Scientist: The target is a DNA-binding protein from Hyphomicrobiales: MSETQKLLREIEEFVRVSPMSETTFGRKAVNDGKLVPRLRAGGSVTLEKAADIRRFIAANAATVAGHSPAVSANRDAEITGGAA

The starting antibody Fv, numbered sequentially along each chain, is: VH: EVKLQQSGAELVKPGASVKLSCTASGFSVTDHIMHWVKQRPGQGLEWIGRIHAKFGSIKYDPKFQGKATITVDMYSNIAYLRLTSLTSEDTAVYYCGREEHRLPGDLWGAGTTVTVSS VL: DIELTQSPSSVPVTLGESVSISCRSSTSLLDENGRNRLYWFLQRPGQSPQLLIYYASNRYSGVSDRFSGSGSGTDFTLRISRVEAGDFGVYYCLQAIKGSDTFGSGTKLEIK

Predicted structure:
Amino acid sequence: MSETQKLLREIEEFVRVSPMSETTFGRKAVNDGKLVPRLRAGGSVTLEKAADIRRFIAANAATVAGHSPAVSANRDAEITGGAA
Amino acid sequence: EVKLQQSGAELVKPGASVKLSCTASGFSVTDHIMHWVKQRPGQGLEWIGRIHAKFGSIKYDPKFQGKATITVDMYSNIAYLRLTSLTSEDTAVYYCGREEHRLPGDLWGAGTTVTVSS
Amino acid sequence: DIELTQSPSSVPVTLGESVSISCRSSTSLLDENGRNRLYWFLQRPGQSPQLLIYYASNRYSGVSDRFSGSGSGTDFTLRISRVEAGDFGVYYCLQAIKGSDTFGSGTKLEIK
Repeated sequence: MSETQKLLREIEEFVRVSPMSETTFGRKAVNDGKLVPRLRAGGSVTLEKAADIRRFIAANAATVAGHSPAVSANRDAEITGGAA
Repeated sequence: EVKLQQSGAELVKPGASVKLSCTASGFSVTDHIMHWVKQRPGQGLEWIGRIHAKFGSIKYDPKFQGKATITVDMYSNIAYLRLTSLTSEDTAVYYCGREEHRLPGDLWGAGTTVTVSS
Repeated sequence: DIELTQSPSSVPVTLGESVSISCRSSTSLLDENGRNRLYWFLQRPGQSPQLLIYYASNRYSGVSDRFSGSGSGTDFTLRISRVEAGDFGVYYCLQAIKGSDTFGSGTKLEIK
């Protein structure tokens, strides 16, 4: 898998669970609403833009998850395994 | 081998709660969306919800809000479904399924039968 | 709230015949990239569901070419050519475009 294909997969995985569209993702991450289609068509981005995209994903994953339940490296996603 | 192993059958009383497990082998539950699906005897498939543990994303069908809770234990590599305030309407087979890169249900567990009986 | 309507609810079929199964969505399932987020599953009696078709028309790995999917937007068809004994069971469509996922009500393929 090429570096561009790896980046595209990372974007698609995030967008799958995000309320934002691919167009909104591209616009907010790198000011390019056509980002995702261009990557699918074999386009590329600079190393700087690729880093910006990854930082955007990281920042928005943490923010969407709230104060952090899913971002702790060793944290069990089962926050409340209470008696039922 | 890539597989999902579901916990055994449950016989429970009305008003109780139950926690069903789905253990993944050959992949990490944090790297995939995990789905839960209900099927009542003789009825169709009902989507309950999904979790993507990597992003802390959980989505439920509104019908199951307050009934179902989906969690993941990343250390043991297990997805869980907790059902509360059980009634006869909760008698069903519950399946877990994996989603490989926008292919929901590319891998399924064998299902866990829950029978709610007085 | 996306509804999937499958028809018929059941269809008796003779071995070797071909059959078509319909799934209609209340809302277009085309995503912004022109992909239909519509999937077909088979559940044989006593078994878990299995994925047959993804993105409306792509066969999943290992699925016989006797299965073909077609349609776009809101109207989708699964065709089963030369029905074999292993094809009997219940067929479900699933939408996964955005928000909650939804199964259709199912179409039961029965021996005539």

Where does it sit?

Colleague: Mainly against the target helix carrying R9, E12, E13, R16 and V17, with the light chain reaching target E22 and T23. All structures and outcomes here come from computation, not measurement.

Scientist: Heavy-chain H52 rests on target V17, while light-chain G99 has no stable contact. Is heavy-chain H52->F + light-chain G99->Q likely to hurt the interaction?

Colleague: No, it is predicted to help, and this variant becomes the running best. The pose shifts, with the phenylalanine covering target E13 and V17 and the glutamine also reaching V17. Enclosing that hydrophobic valine may explain the gain, though neither mutation is isolated.

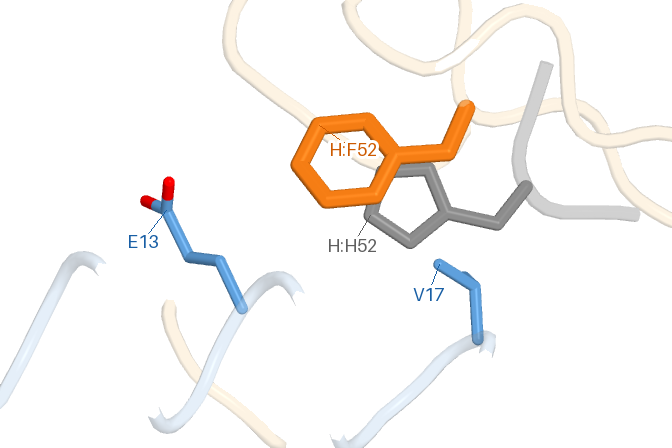
Heavy-chain H52->F beside target E13 and V17, with the old side chain gray, the new one orange and target residues blue. The close-ups each come from a single predicted structure, whose polar contacts are dashed; the discussion ignores those that don't recur across predictions.

Scientist: Heavy-chain E100 forms a salt bridge with target R9. Heavy-chain H101 lies against target R9 and E12, hydrogen-bonding to E12. Is heavy-chain E100->Y + H101->N expected to enhance or reduce affinity?

Colleague: It is expected to reduce it. The tyrosine only grazes target R9, and the asparagine has no lasting contact. Losing two polar links from CDR-H3 is the likely cost.

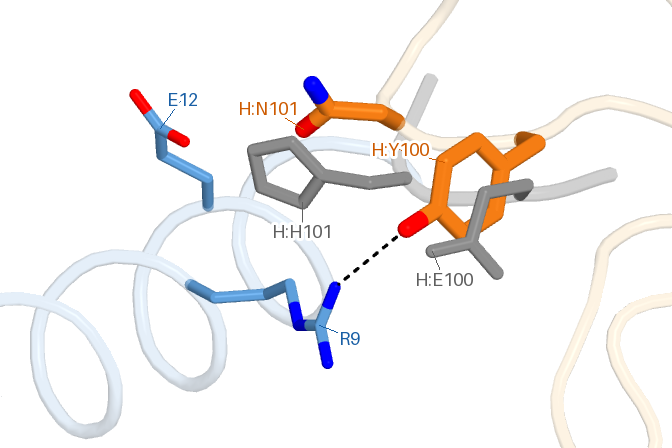
Heavy-chain E100->Y + H101->N with target R9 and E12.

Scientist: Heavy-chain F52 covers target E13 and V17, and heavy-chain K54 pairs with that E13. Would heavy-chain F52->L + K54->R outcompete the running best?

Colleague: No, it is predicted to lose. Leucine keeps both contacts and arginine bridges target E10 and E13, but heavy-chain F55 slips off target E13 and V17, and heavy-chain H101 loses its packing against target E12. Those losses may outweigh the extra salt bridge.

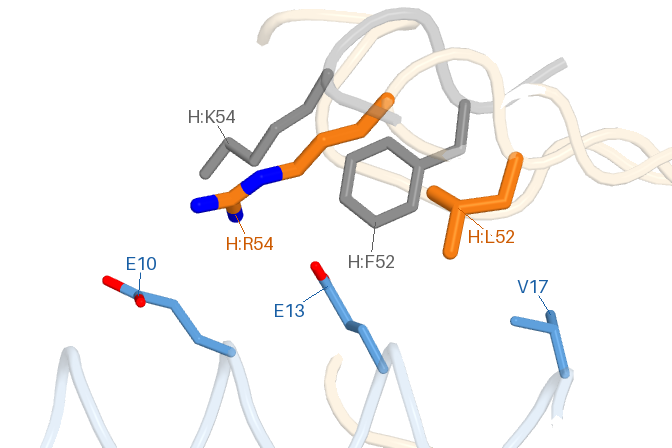
Heavy-chain F52->L + K54->R with target E10, E13 and V17.

Scientist: Heavy-chain S57 sits against target V17, and light-chain A96 brushes target R16. Any binding penalty from heavy-chain S57->R + light-chain A96->P?

Colleague: Yes, a large predicted penalty. No reliable pose emerges, so contacts cannot explain it. Arginine may be too bulky there, or proline may distort CDR-L3.

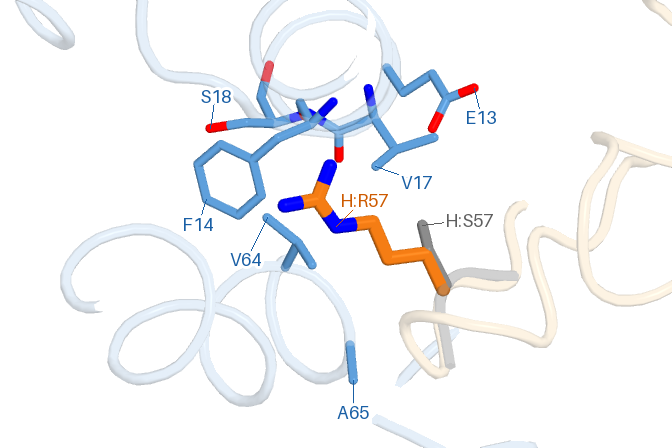
Heavy-chain S57->R laid onto the earlier design's pose, near target V17, S18 and V64.

Scientist: Heavy-chain S57 still meets target V17, and heavy-chain E99 forms a salt bridge with target R16. Is heavy-chain S57->Y + E99->Y likely to hurt?

Colleague: Yes, it is predicted to hurt badly. The placement is too uncertain to give contacts. Crowding near target V17 and removing a charge partner of target R16 are both plausible causes.

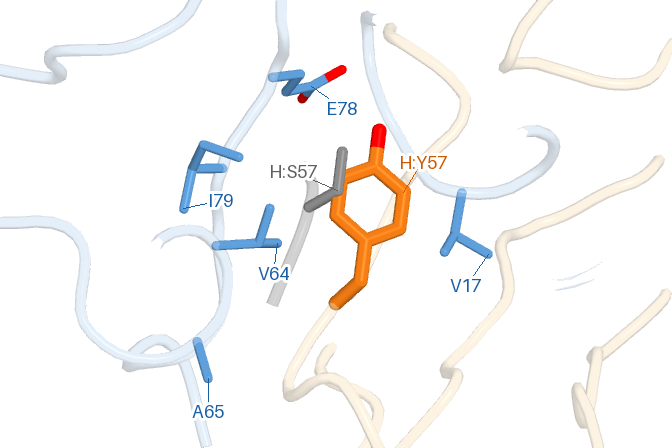
Heavy-chain S57->Y with target V17, V64 and A65.

Scientist: Besides that serine's contact with target V17, heavy-chain R102 now just grazes target E12. Should heavy-chain S57->A + R102->V raise or lower affinity?

Colleague: It is expected to raise it, and both mutations join the running best. In a shifted pose, alanine touches target V17 and V64, and valine lies against target R16, although heavy-chain F55 leaves target E13 and V17. A small nonpolar group plausibly suits the space between two valines, but either mutation could drive the gain.

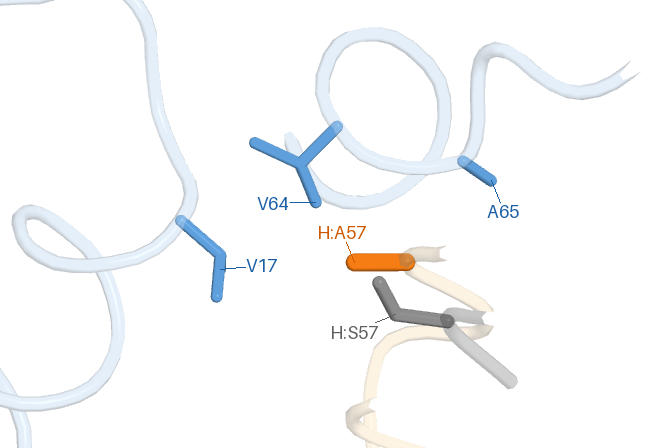
Heavy-chain S57->A with target V17, V64 and A65.

Scientist: Heavy-chain A53 and P104 have no consistent target contact. Would heavy-chain A53->L + P104->V outcompete the running best?

Colleague: Plausibly not; they are predicted to be evenly matched, so neither mutation is kept. Leucine skims target R75 and valine skims target R16, probably too lightly to matter. The shifted pose trades contacts elsewhere.

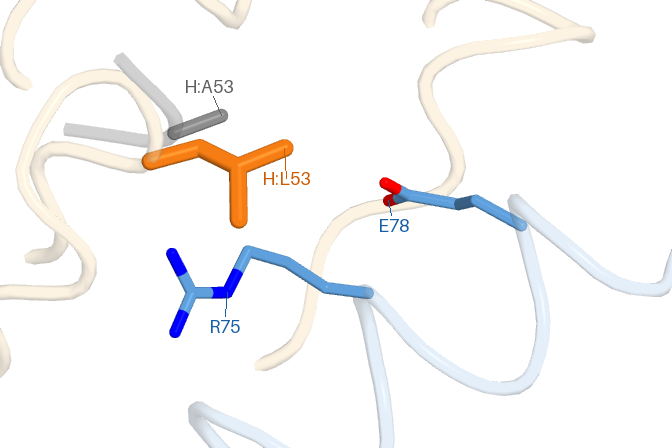
Heavy-chain A53->L with target R75 and E78.

Scientist: Heavy-chain H101 touches target R9 and hydrogen-bonds to target E12. Light-chain R35 now pairs with that E12 and lies against the like-charged target R40. Any penalty from heavy-chain H101->F + light-chain R35->D?

Colleague: Yes, a penalty is predicted. Phenylalanine preserves the packing but cannot make the hydrogen bond, and aspartate finds no steady partner, even in target R40. Depriving target E12 of two polar partners probably matters.

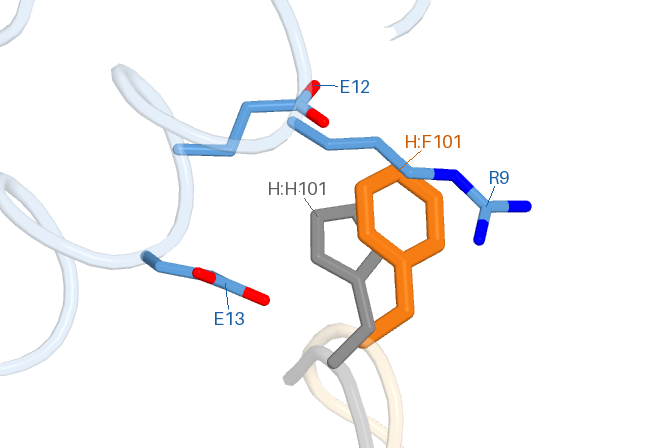
Heavy-chain H101->F with target R9, E12 and E13.

Scientist: Light-chain K98 brushes target R16, while light-chain D101 forms a salt bridge with it. Is light-chain K98->L + D101->E likely to hurt?

Colleague: No, the modelled interaction stays about the same, and the running best stands. Leucine makes no stable contact, and glutamate keeps the bridge. Light-chain Q99 swaps packing against target S18 and P19 for a hydrogen bond to the target R16 backbone, perhaps an even trade.

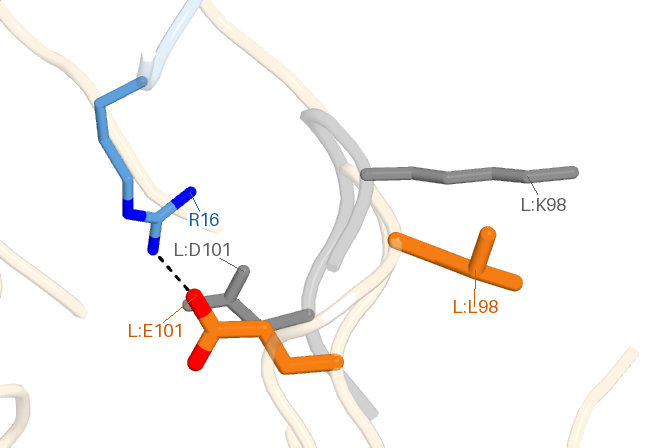
Light-chain K98->L + D101->E with target R16.

Scientist: Heavy-chain I33 touches target V17. Light-chain E32 hydrogen-bonds to target T23 and the backbone of target E22, close to that glutamate's like charge. Is heavy-chain I33->L + light-chain E32->S expected to enhance or reduce affinity?

Colleague: It is expected to do neither, and is not kept. Leucine retains the valine contact, while serine only skims target S21, E22 and T23. Relief from charge repulsion may offset the lost hydrogen bonds.

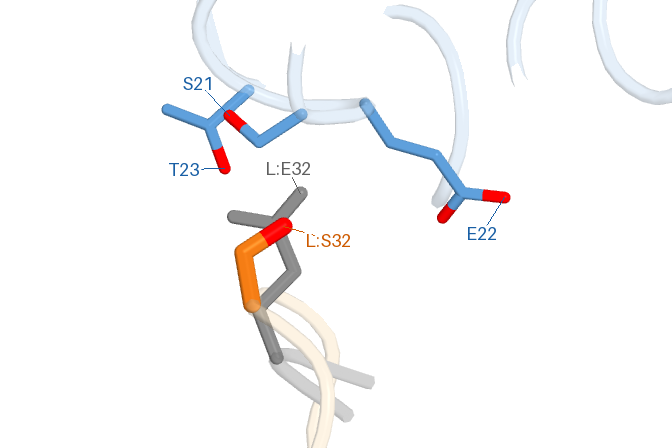
Light-chain E32->S with target S21, E22 and T23.

Scientist: Heavy-chain A53 lacks a steady partner, and light-chain D101 pairs with target R16. Would heavy-chain A53->L + light-chain D101->E beat the running best?

Colleague: Probably not; the prediction is a near tie, so nothing changes. Leucine reaches target I79, glutamate holds the bridge, and light-chain Q99 again trades packing for a backbone hydrogen bond, now to target S18. The added peripheral contact seems worth little.

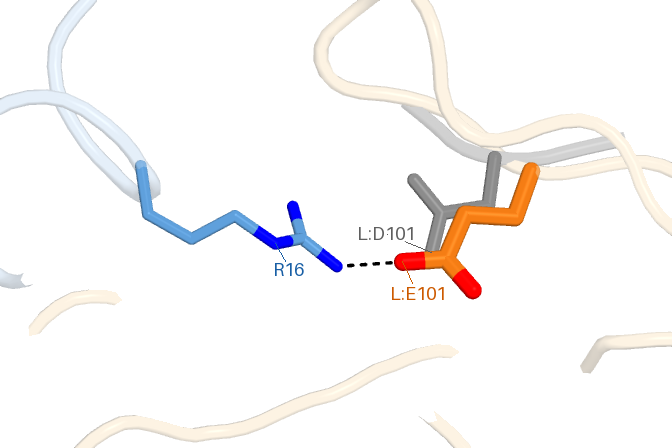
Light-chain D101->E with target R16.

Scientist: Heavy-chain I33 rests on target V17, and heavy-chain G56 grazes target V64 and A65. Any binding penalty from heavy-chain I33->R + G56->N?

Colleague: Yes, the computed penalty is large, with no dependable pose to explain it. A long, charged side chain may suit the valine poorly, or CDR-H2 may need glycine's flexibility.

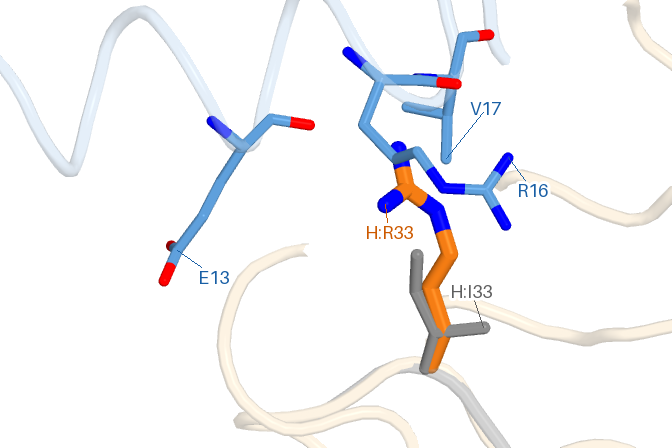
Heavy-chain I33->R laid onto the earlier design's pose, with target E13, R16 and V17.

Scientist: Heavy-chain F52 covers target E13 and V17, and heavy-chain F55 nestles against target F14, I57 and V64. Is heavy-chain F52->L + F55->M likely to hurt?

Colleague: No, predicted binding is about the same, and the running best stays. Leucine keeps both partners, and methionine retains target F14 and V64. Hydrophobic bulk may matter more here than aromatic rings. That hints that heavy-chain K54->R contributes to the earlier loss, though the backgrounds differ.

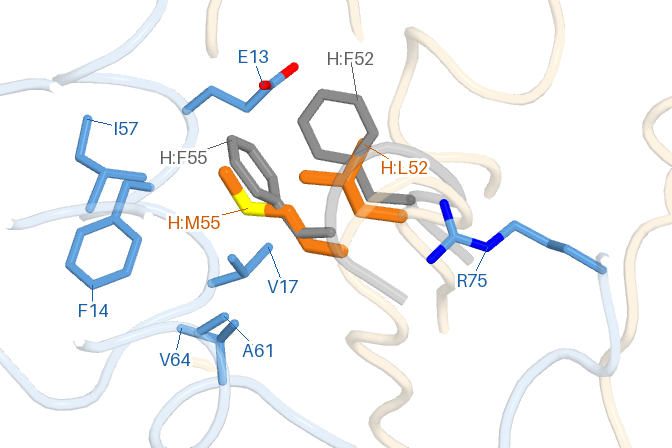
Heavy-chain F52->L + F55->M with target E13, F14, V17, I57 and V64.

Scientist: Heavy-chain H101 meets target R9 and E12, and light-chain N33 hydrogen-bonds to target E22. Should heavy-chain H101->R + light-chain N33->Y strengthen or weaken binding?

Colleague: It is expected to weaken it. Tyrosine lies against target E22 and P37 and hydrogen-bonds to target T23, but arginine loses target E12 and sits by the positive target R9. Repulsion and the missing bond to E12 are plausible causes.

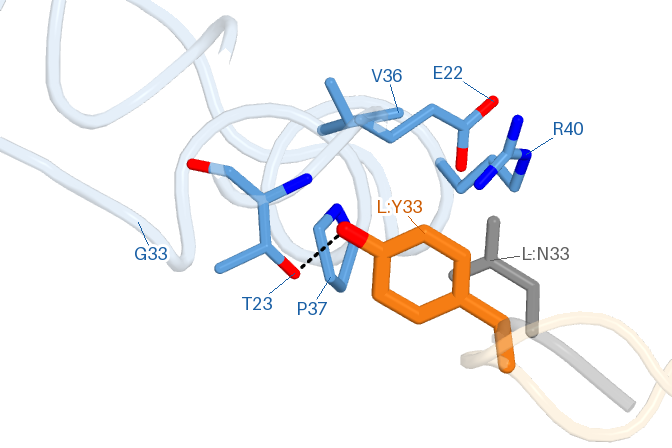
Light-chain N33->Y with target E22, T23 and P37.

Scientist: Heavy-chain V102 leans on target R16, the salt-bridge partner of light-chain D101. Would heavy-chain V102->K + light-chain D101->E outcompete the running best?

Colleague: Yes, it is predicted to, and it takes over. Lysine forms a salt bridge with target E12 despite the nearby target R40, while glutamate keeps target R16. In the shifted pose, light-chain Q99 hydrogen-bonds to the backbone of target R16 and S18, and heavy-chain E100 loses target R9. Other variants with this glutamate tie, which suggests the lysine or the combination matters.

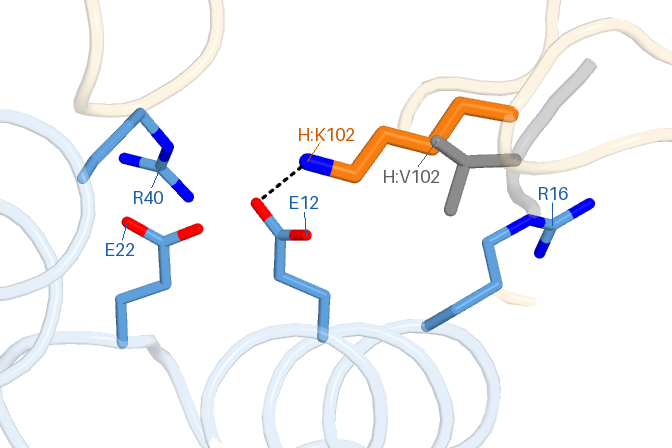
Heavy-chain V102->K with target E12, R16, E22 and R40.

Scientist: Heavy-chain A57 touches target V17 and V64, and heavy-chain I58 skims target V64 and A65. Any penalty from heavy-chain A57->S + I58->L?

Colleague: Yes, a predicted penalty. Serine keeps target V17 but swaps packing against target V64 for a backbone hydrogen bond. Leucine has no stable contact, and heavy-chain K102 loses its packing against target E12. The two valines may prefer a nonpolar neighbour.

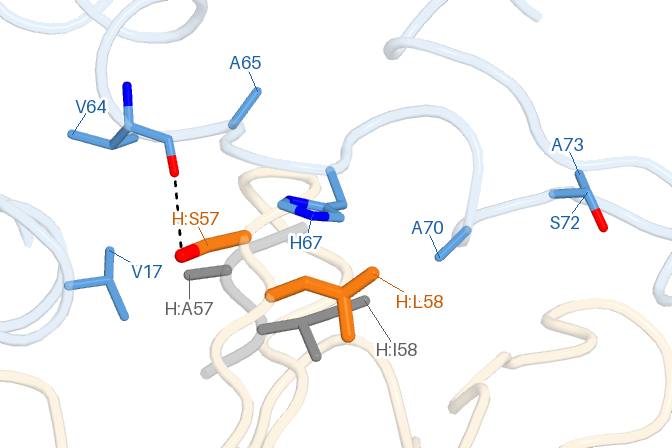
Heavy-chain A57->S + I58->L with target V17, V64 and A65.

Scientist: Neither heavy-chain A53 nor light-chain Y60 steadily contacts the target. Is heavy-chain A53->L + light-chain Y60->F likely to hurt?

Colleague: No, the computed interaction is about unchanged, and neither is kept. Leucine just brushes target I79, and phenylalanine finds no partner. Both probably lie too far from the core to matter.

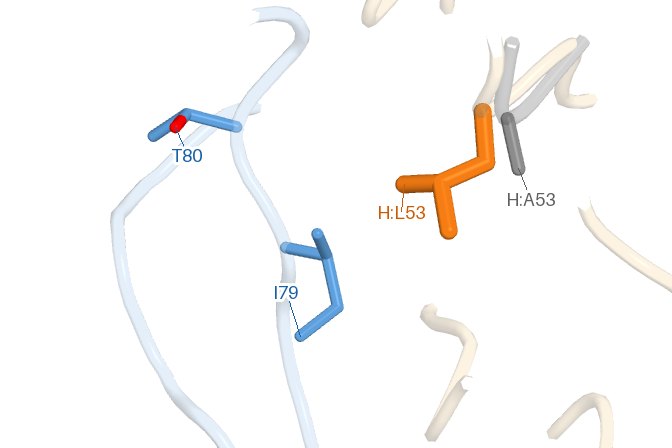
Heavy-chain A53->L with target I79 and T80.

Scientist: Light-chain Q99 touches target V17 and hydrogen-bonds to the backbone on either side, while light-chain E101 pairs with target R16. Is light-chain Q99->N + E101->D expected to enhance or reduce affinity?

Colleague: It is expected to reduce it. The valine contact and this salt bridge survive, but both backbone bonds disappear, as does a bridge from heavy-chain K19 to target E78. Each side chain is one carbon shorter, so reach may be the problem.

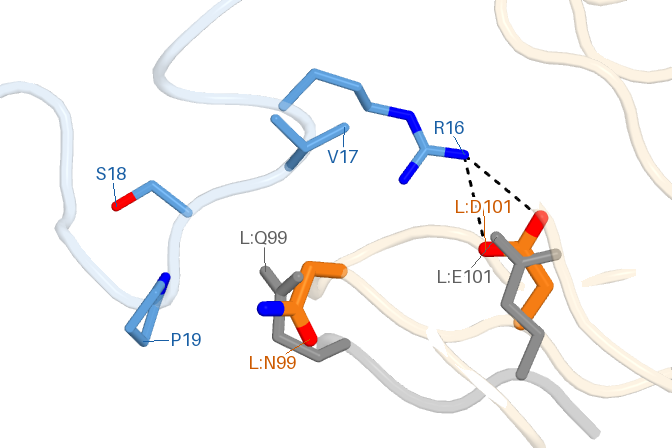
Light-chain Q99->N + E101->D with target R16, V17, S18 and P19.

Scientist: Which design is best overall?

Colleague: The one carrying heavy-chain H52->F + S57->A + R102->K and light-chain G99->Q + D101->E. It is predicted to bind far better than the start, with moderate confidence in its interface: VH: EVKLQQSGAELVKPGASVKLSCTASGFSVTDHIMHWVKQRPGQGLEWIGRIFAKFGAIKYDPKFQGKATITVDMYSNIAYLRLTSLTSEDTAVYYCGREEHKLPGDLWGAGTTVTVSS VL: DIELTQSPSSVPVTLGESVSISCRSSTSLLDENGRNRLYWFLQRPGQSPQLLIYYASNRYSGVSDRFSGSGSGTDFTLRISRVEAGDFGVYYCLQAIKQSETFGSGTKLEIK

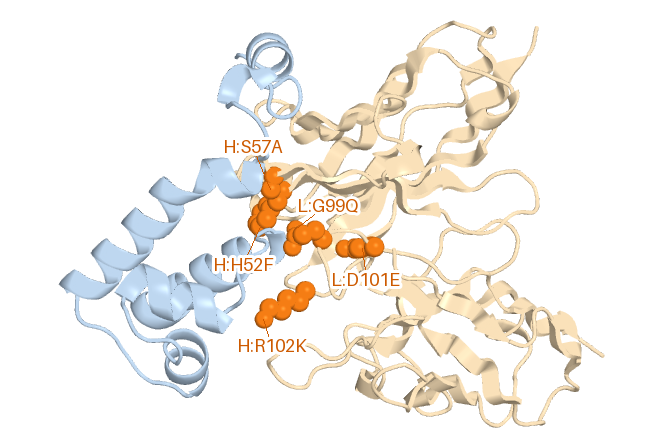
The whole final complex, with the target pale blue, the binder pale orange and side chains that differ from the start as orange spheres.

Scientist: What does this target want from a binder?

Colleague: The predictions favor hydrophobic cover over target F14, V17, I57 and V64, from sizeable nonpolar side chains at heavy-chain 33, 52 and 55 and a small alanine at heavy-chain 57. Around that patch they favor matched polar partners: heavy-chain H101 and K102 for target E12, heavy-chain K54 for target E13, and acids at heavy-chain 99 and light-chain 101 for target R16. Glutamine at light-chain 99 appears long enough to reach the target backbone.

They disfavor bulk at heavy-chain 57, arginine at heavy-chain 33 and replacing heavy-chain H101, while leucine at heavy-chain 53 offers no evident gain. Every variant pairs two mutations, so these preferences for single positions remain inferences.